# Designing an antibody Fv against RraB

A tryptophan on a helix marks this site on the ribonuclease E inhibitor RraB of Rheinheimera baltica. All structures and binding outcomes described here are computed, not measured.

Target: QYGSGCETNPRTRRSAPRGESLCLCSLMISSKIDRLANSGIDISGFHELEFEFYVVGKAKLPSLAAEFYHPDNSMRVSTQKHPNGFGYSFRLRIDGILQEKDIAKTLVWLNNVANEHSVILENWRVVQKT

Starting Fv: VH: EVQLVESGGGLVQPGGSLRLSCAASGFILKFYSIHWVRQAPGKGLEWVASIRSIFGETSYADSVKGRFTISADTSKNTAYLQMNSLRAEDTAVYYCARHPQPLLRSEDSSGLDYWGQGTLVTVSS VL: DIQMTQSPSSLSASVGDRVTITCRASQSISNYLAWYQQKPGSAPSLLIYSASTLQSGVPSRFSGSRSGTDFTLTISSLQPEDFATYYCQQDDDDSPWTFGQGTKVEIK

Backbone model:
Amino acid sequence: QYGSGCETNPRTRRSAPRGESLCLCSLMISSKIDRLANSGIDISGFHELEFEFYVVGKAKLPSLAAEFYHPDNSMRVSTQKHPNGFGYSFRLRIDGILQEKDIAKTLVWLNNVANEHSVILENWRVVQKT
Amino acid sequence: EVQLVESGGGLVQPGGSLRLSCAASGFILKFYSIHWVRQAPGKGLEWVASIRSIFGETSYADSVKGRFTISADTSKNTAYLQMNSLRAEDTAVYYCARHPQPLLRSEDSSGLDYWGQGTLVTVSS
Amino acid sequence: DIQMTQSPSSLSASVGDRVTITCRASQSISNYLAWYQQKPGSAPSLLIYSASTLQSGVPSRFSGSRSGTDFTLTISSLQPEDFATYYCQQDDDDSPWTFGQGTKVEIK
């Protein structure tokens, strides 16, 4: 199963002077933002973003949640059974302005957290108001 | 209660080294950036360096690049400033201060909301 | 790098005076500007962030404003405890942070 997050791949990594691996997530970020703009969403405004992890093994949920503890409630987590009938959907919501560089850094960090906990960062989206 | 406590200052000869510590309490350092700001005697404030632990990002003023290294140990809730090849013009009180580190850009900046008491570094022969 | 030009470098004023300090950025920094107060022998303290928002606990006689790249700190009625040095600072995370050179407010 492929990961939906940003991941460094040793085969795509440049020499040491560059310091960064190429990340496919930045291409997905730009296209997602473009689709939102084309649909009439004000992408310059303040938004709620949701990052979704796929978790197999209920015992992983508390340790994953601990990564996002912040006393000011700026990172909000929830879990539910996954729609495919197997495992759990763990969702993280944070607020901010849609800037590609900040989303890309966040995806790299979240993918590293996913790897540390043996879960999969599946997707992210802008939560749209109804 | 939010506190930042600097330590490690002292008298050192030109070309020497010192390591400053910034011990944080009352907040989780991982979710903030830590900044070092110095003030030479009778002079204004000069930003020196910063670290954003979540992203592993560091930044330095041109005056200290290649000589100073900022780091953090999140398990000890402490940031450090390693100062090498010290010069007379590095003589100053060194403050550490915190800045919120939002994962996504906010419309508001918070400034450096909490500062330590400062630690004096004197570089003289 | 972004240069912050602060003026005046010093001023003398009496208790009750309206005091205005200005800070000009060499390029656009949006609202990413903070003001600090520093009393002798102490660390700086945050007065205003995001150009115009008062930090918790700061008296309402302090205010900040922005016009383009020009930023202003105003003390509407100077009090004895306000004699200090004031610094502006840009905190846009895309560049190294920079402080203005400071404004010393002295008793006349």
């Amino acid at each position: 199963q492929y990961g939906s997050g940003c991941e460094t791949n040793p085969r795509t990594r440049r020499s040491a002077p560059r310091g960064e691996s190429l990340c496919l997530c930045s291409l997905m970020i730009s296209s997602k933002i473009d689709r939102l703009a084309n649909s009439g969403i004000d992408i310059s405004g303040f938004h709620e973003l949701e990052f979704e992890f796929y978790v197999v093994g209920k015992a992983k949920l508390p340790s994953l949640a601990a990564e996002f503890y912040h006393p000011d409630n700026s990172m909000r987590v929830s879990t539910q059974k996954h729609p495919n009938g197997f495992g759990y959907s763990f969702r993280l919501r944070i607020d901010g302005i849609l800037q590609e560089k900040d989303i890309a850094k966040t995806l790299v960090w979240l993918n590293n957290v996913a790897n540390e906990h043996s879960v999969i960062l599946e997707n992210w989206r802008v939560v749209q108001k109804t | 209660e939010v506190q930042l406590v600097e330590s490690g200052g002292g008298l050192v000869q030109p070309g020497g080294s010192l390591r400053l510590s910034c011990a944080a309490s009352g907040f989780i350092l991982k979710f903030y950036s830590i900044h070092w700001v110095r003030q030479a005697p009778g002079k204004g404030l000069e930003w020196v360096a910063s670290i954003r632990s979540i992203f592993g990002e560091t930044s330095y003023a041109d005056s200290v690049k290649g000589r100073f290294t900022i780091s953090a140990d999140t398990s000890k809730n402490t940031a450090y400033l390693q100062m090498n090849s010290l010069r007379a013009e590095d003589t100053a009180v060194y403050y550490c201060a915190r800045h919120p580190q939002p994962l996504l850009r906010s419309e508001d900046s918070s400034g450096l909301d909490y500062w330590g008491q400062g630690t004096l570094v004197t570089v003289s022969s | 790098d972004i240069q912050m030009t602060q003026s005046p470098s010093s001023l003398s004023a009496s208790v009750g005076d309206r005091v205005t300090i200005t800070c000009r950025a060499s390029q656009s920094i949006s609202n990413y500007l903070a003001w600090y107060q520093q009393k002798p022998g102490s660390a700086p303290s945050l007065l205003i962030y995001s150009a115009s928002t008062l930090q918790s606990g700061v008296p309402s006689r302090f205010s900040g404003s922005r016009s383009g790249t020009d930023f202003t700190l105003t003390i509407s009625s100077l009090q004895p405890e306000d004699f200090a040095t004031y610094y502006c600072q840009q905190d846009d995370d895309d560049s190294p942070w920079t402080f203005g050179q400071g404004t010393k407010v002295e008793i006349k």

All three heavy-chain CDR loops meet the target, two of them at its Trp109. Numbering is sequential along each chain, and mutations are heavy-chain unless marked light-chain.

1. E57S + L104R + light-chain D94F replaces two acids paired with target Lys105 and Lys101, and a leucine nestled among target Leu49, Ile94 and their neighbours. With these mutations, predicted binding falls sharply. No reliable pose emerges; lost salt bridges and a charge in a nonpolar pocket are both plausible causes.

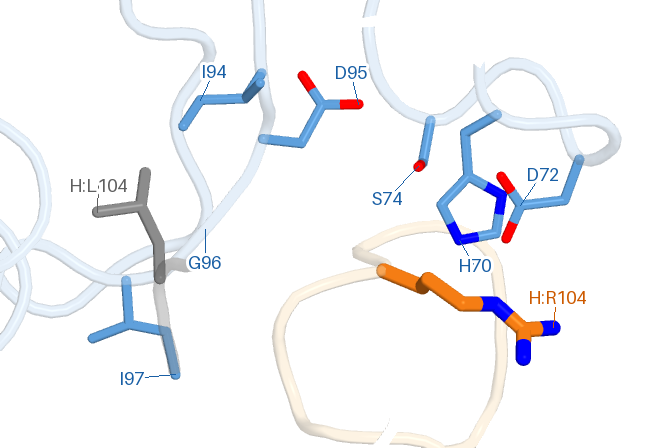
Heavy-chain L104R is overlaid on the earlier pose, old side chain gray and new orange, with target residues including Ile94 and Ile97 in blue. Throughout, dashed lines are the polar contacts of just the one model drawn; the text goes by what most predictions agree on, which may be fewer bonds.

2. F55R + E57D + R105N alters a ring against target Lys105 and Trp109, the acid paired with that lysine, and an arginine beside target Gln99. The forecast is severe impairment. The variant cannot be placed with confidence, but arginine at position 55 may repel the lysine.

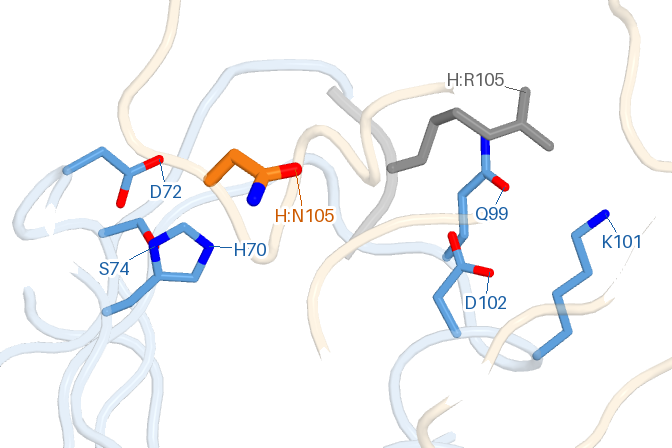
Heavy-chain R105N is overlaid on the earlier pose near target Gln99, Lys101 and Asp102.

3. F55I + L104S changes the same ring and the leucine beside target Ile94. It leaves the predicted hold much looser. The pose is uncertain; both smaller side chains probably surrender nonpolar packing.

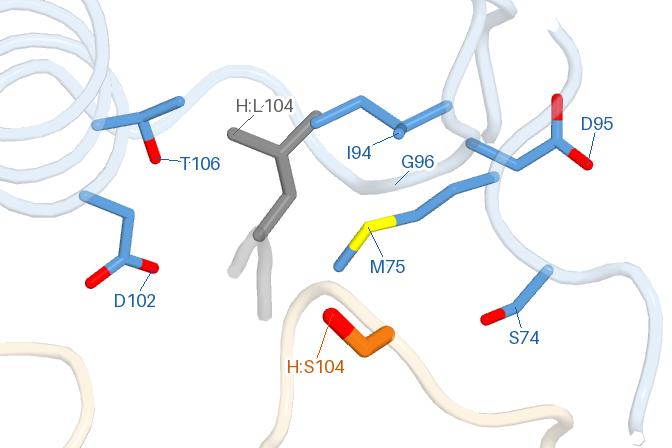
Heavy-chain L104S is overlaid on the earlier pose near target Ile94, Gly96 and Asp102.

4. Y32W + light-chain D94N replaces a tyrosine against target His70 and the acid paired with target Lys101. The modelled interaction suffers. Without a dependable pose, either the bulkier ring or the lost charge could be responsible.

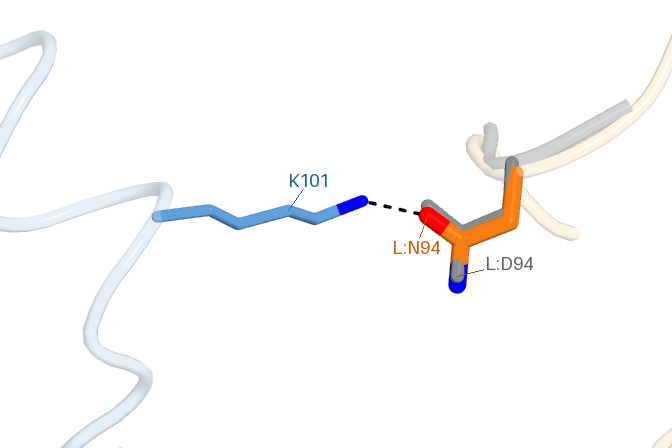
Light-chain D94N appears with target Lys101.

5. L103T + L104M + light-chain D94E changes a leucine against target Met75 and Trp109, the pocket leucine, and the partner of target Lys101. If these are made, predicted binding drops steeply. No convincing pose results, perhaps because threonine is too polar or the longer replacements fit poorly.

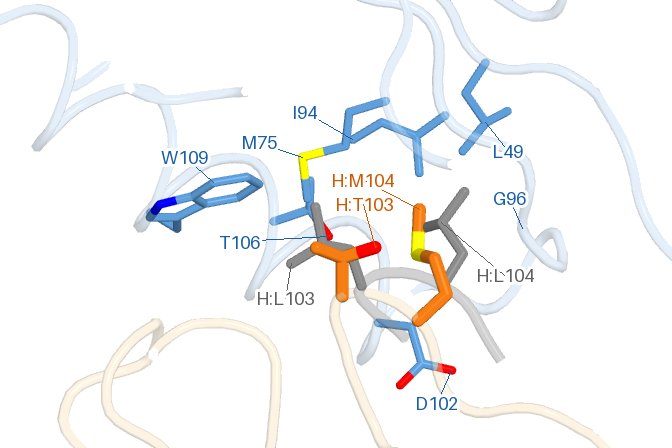
Heavy-chain L103T + L104M appears with target Leu49, Met75, Ile94 and Trp109.

6. F31I + Y32R + F55L replaces three rings that together touch target Tyr69, His70, Met75, Lys105 and Trp109. The prediction is a large impairment. The geometry is unresolved, although flat aromatic faces may suit this ring-rich surface better.

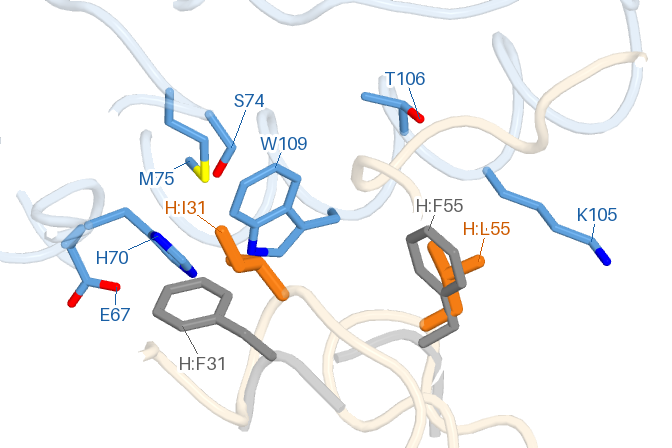
Heavy-chain F31I + F55L appears with target His70, Met75, Lys105 and Trp109.

7. Y32M + I54D + R105K changes residues resting against target His70, Trp109 and Gln99, respectively. It leaves the predicted hold about as it was, and the starting Fv remains the working design. Heavy-chain Met32 only grazes the histidine, while heavy-chain Lys105 keeps just the backbone hydrogen bond to target Ile97. Target Trp109 gains a backbone hydrogen bond with heavy-chain Asp54 and contact with heavy-chain Lys30, which may offset those losses.

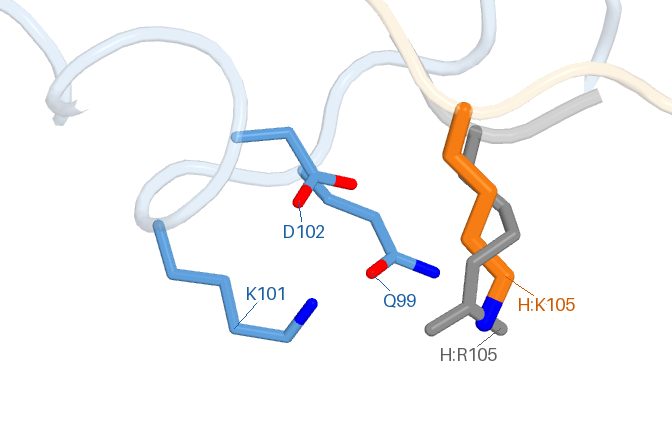
Heavy-chain R105K appears with target Gln99, Lys101 and Asp102.

8. I54L + L103I + E107R alters two aliphatic residues against target Trp109 and a glutamate against target Ile97. The modelled interaction benefits, and this becomes the working design. These positions keep their contacts, while heavy-chain Ile103 adds target Ile94 and Thr106, and heavy-chain Arg107 reaches target Phe46. Broader packing probably helps, though no single mutation can be credited.

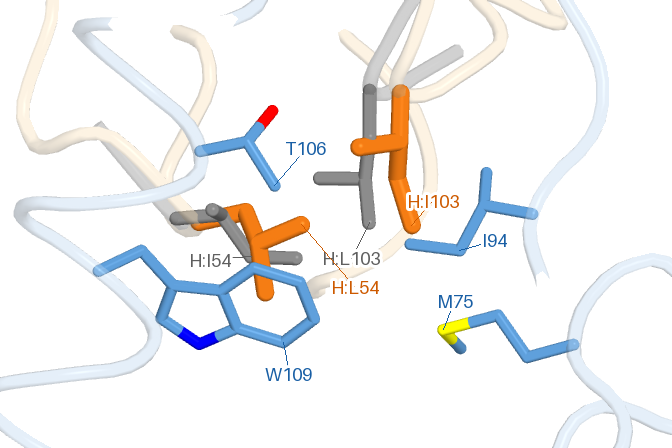
Heavy-chain I54L + L103I appears with target Met75, Ile94, Thr106 and Trp109.

9. F55L + L104W + S106V replaces the ring against target Trp109, the pocket leucine, and a serine grazing target Ile97. With this set, predicted binding goes far down. No trustworthy pose is found; tryptophan may overfill the pocket while a useful ring is lost.

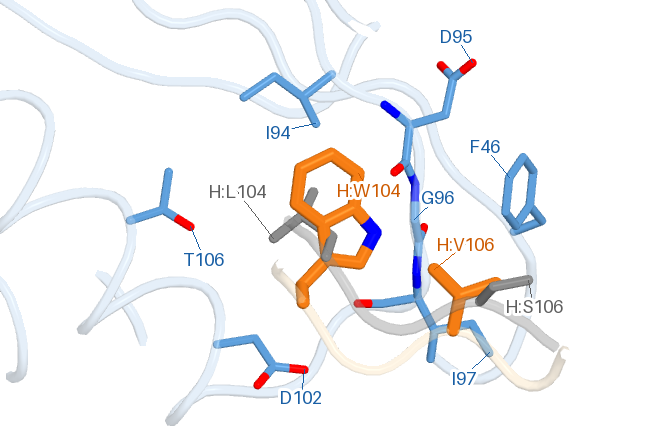
Heavy-chain L104W + S106V is overlaid on the earlier pose near target Phe46, Ile94 and Ile97.

10. F55E + I103L + R107F changes two residues touching target Trp109 and the arginine against target Phe46 and Ile97. The expected result is heavy impairment. The binder's placement is unclear, but glutamate is probably a poor substitute for a ring packed against tryptophan.

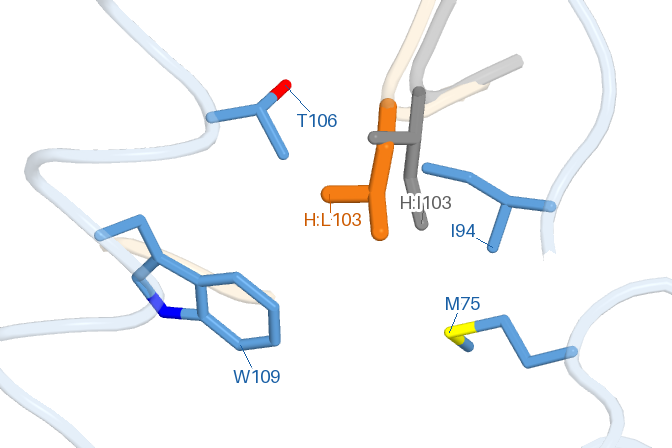
Heavy-chain I103L appears with target Met75, Ile94, Thr106 and Trp109.

11. L54T + S106Q replaces a leucine against target Trp109 and the serine that scarcely reaches target Ile97. It leaves the predicted hold much tighter and gives the new working design. Heavy-chain Thr54 still touches the tryptophan, while heavy-chain Gln106 lies against target Phe46 and hydrogen-bonds to the backbone of target Asp95. Heavy-chain Lys30 gains a hydrogen bond to the backbone of target Glu67, although some packing against target His70, Met75 and Ile103 is lost. Glutamine's longer reach and amide tip plausibly contribute, but threonine may too.

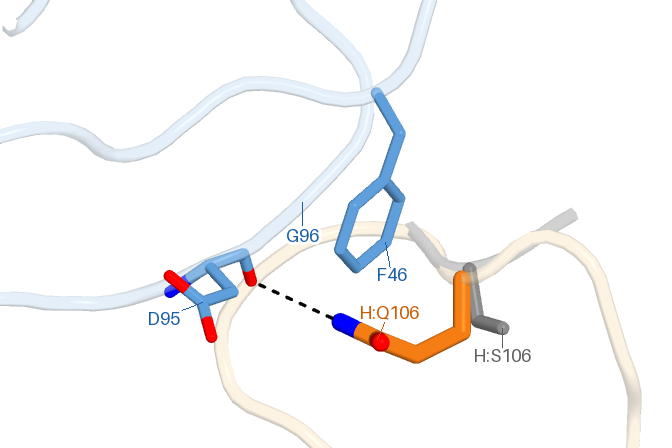
Heavy-chain S106Q appears with target Phe46, Asp95 and Gly96.

12. F55Y + R107K modifies the ring against target Lys105 and Trp109 and the arginine against target Phe46. The computed interaction suffers. Yet heavy-chain Tyr55 adds a hydrogen bond to target Thr106, and heavy-chain Lys107 adds contact with target Ile97. The contacts do not explain the decline.

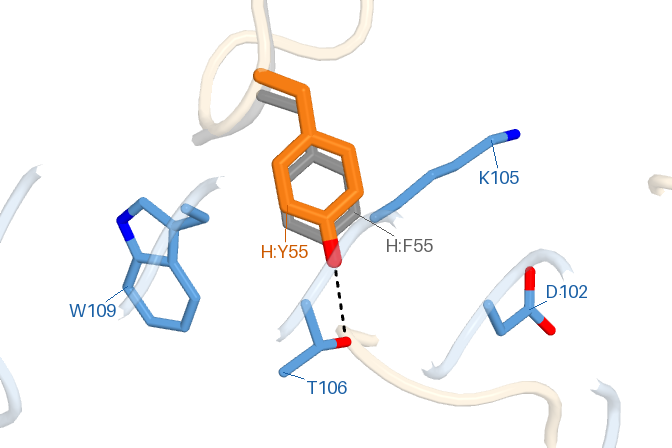
Heavy-chain F55Y appears with target Lys105, Thr106 and Trp109.

13. K30N + F31L replaces the lysine bonded to target Glu67 and a ring among target Phe68, Tyr69, His70, Met75 and Trp109. If both are made, predicted binding falls greatly. Heavy-chain Asn30 hardly reaches the glutamate, and heavy-chain Leu31 retains only the histidine and methionine. Losing the salt bridge, hydrogen bond and aromatic packing together is the likely cause.

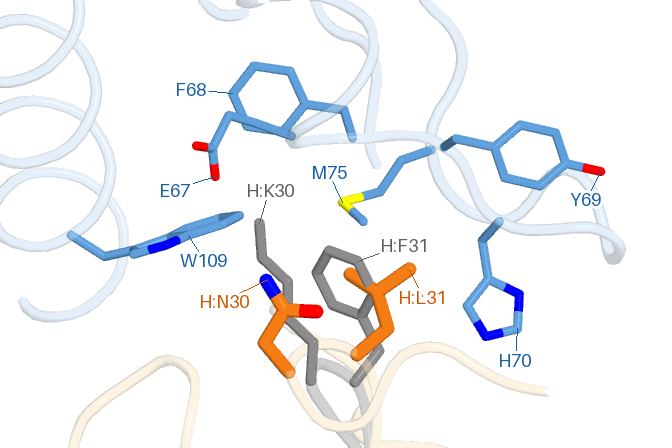
Heavy-chain K30N + F31L appears with target Glu67, Phe68, Tyr69, His70 and Trp109.

14. I103L + Q106S restores two starting residues, replacing the isoleucine against target Ile94, Thr106 and Trp109 and the glutamine against target Phe46 and Asp95. The forecast is major impairment. Heavy-chain Leu103 adds target Met75 and a backbone hydrogen bond to target Thr106, but heavy-chain Ser106 loses the glutamine's contacts. This points to the glutamine as important, without isolating it.

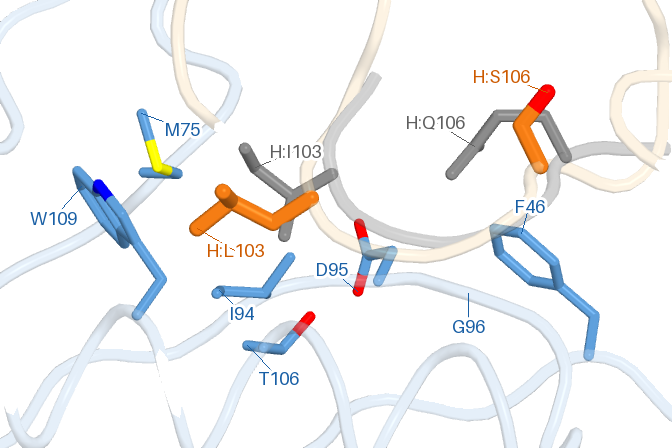
Heavy-chain I103L + Q106S appears with target Phe46, Met75, Asp95 and Thr106.

15. F31Y + R107T changes the ring among target Phe68, Tyr69 and their neighbours, and the arginine against target Phe46. It leaves the predicted hold looser. Heavy-chain Tyr31 hydrogen-bonds to the backbone of target Tyr69 but loses target Phe68, Met75 and Trp109. Heavy-chain Thr107 touches target Ile97 instead of Phe46, and heavy-chain Lys30 loses its hydrogen bond. The added hydroxyl may draw the ring out of its niche.

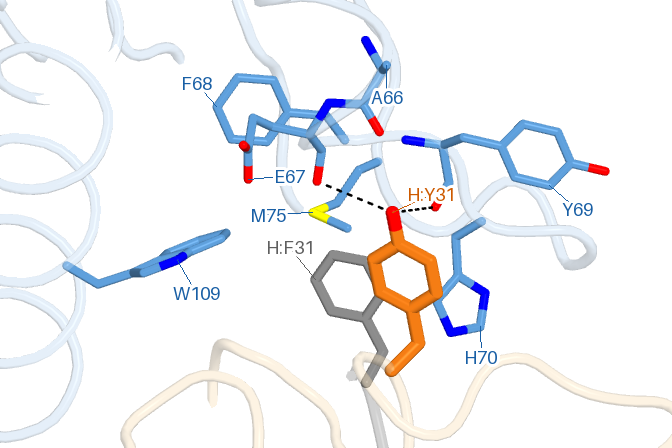
Heavy-chain F31Y appears with target Phe68, Tyr69, Met75 and Trp109.

16. Y32R + R105Y replaces a tyrosine brushing target Pro71 and an arginine hydrogen-bonded to target Gln99 and, through its backbone, to target Ile97 and Asp102. The modelled interaction suffers badly. No firm pose is available, but disruption of that polar network is plausible.

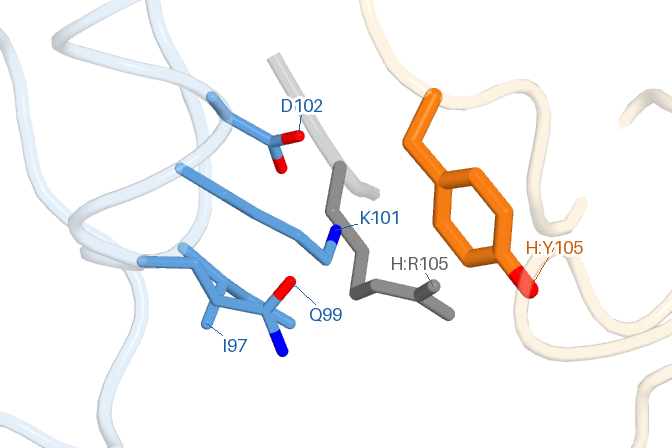
Heavy-chain R105Y is overlaid on the earlier pose near target Ile97, Gln99 and Asp102.

17. T54F + I103L + R105N changes two residues against target Trp109 and the same arginine. With these mutations, predicted binding goes down sharply. The pose is again doubtful; crowding at the tryptophan or loss of the arginine's reach could contribute.

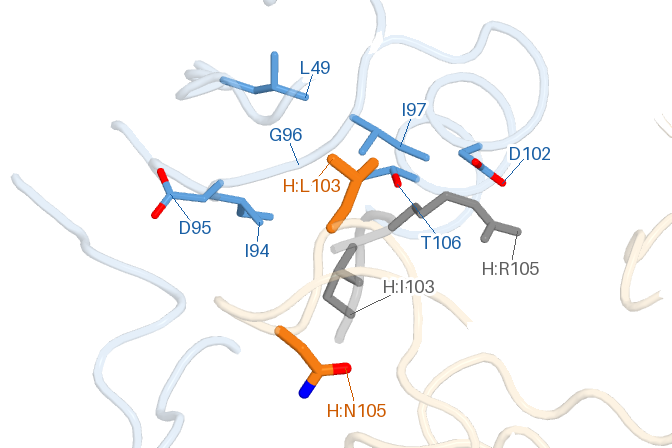
Heavy-chain I103L + R105N appears with target Ile94, Ile97, Asp102 and Thr106.

The best design is that of step 11. It carries heavy-chain I54T + L103I + S106Q + E107R and is predicted to bind far better than the start.

Final Fv: VH: EVQLVESGGGLVQPGGSLRLSCAASGFILKFYSIHWVRQAPGKGLEWVASIRSTFGETSYADSVKGRFTISADTSKNTAYLQMNSLRAEDTAVYYCARHPQPILRQRDSSGLDYWGQGTLVTVSS VL: DIQMTQSPSSLSASVGDRVTITCRASQSISNYLAWYQQKPGSAPSLLIYSASTLQSGVPSRFSGSRSGTDFTLTISSLQPEDFATYYCQQDDDDSPWTFGQGTKVEIK

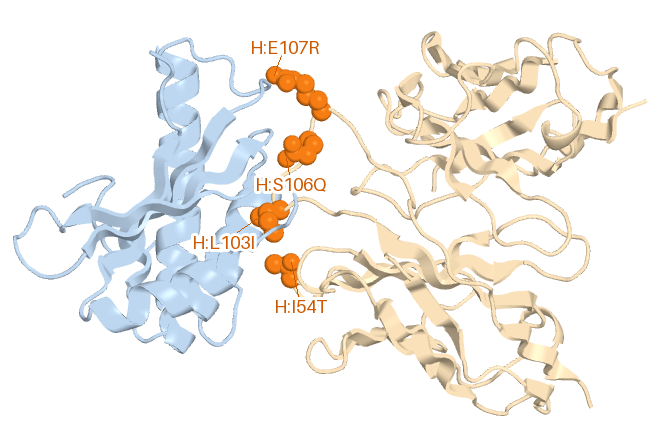
The final complex shows the target in pale blue and the binder in pale orange, with side chains that differ from the start as orange spheres.

The predictions favor a nonpolar core on the heavy chain: Phe31, Phe55 and Ile103 around the target's Trp109, and Leu104 in the pocket beside the target's Ile94. Around it they favor long polar side chains, with heavy-chain Gln106 and Arg107 reaching target Phe46, and heavy-chain Arg105 reaching target Gln99, though lysine is tolerated there in one combination. Heavy-chain Lys30, heavy-chain Glu57 and light-chain Asp94 supply opposite charges for target Glu67, Lys105 and Lys101. Heavy-chain position 54 accepts several modest side chains, with threonine in the best design.

Because every step combines mutations, these preferences are inferences. Within that limit, the predictions argue against removing the salt bridges, replacing heavy-chain Leu104, or exchanging either core phenylalanine, even for a tyrosine that gains a hydrogen bond.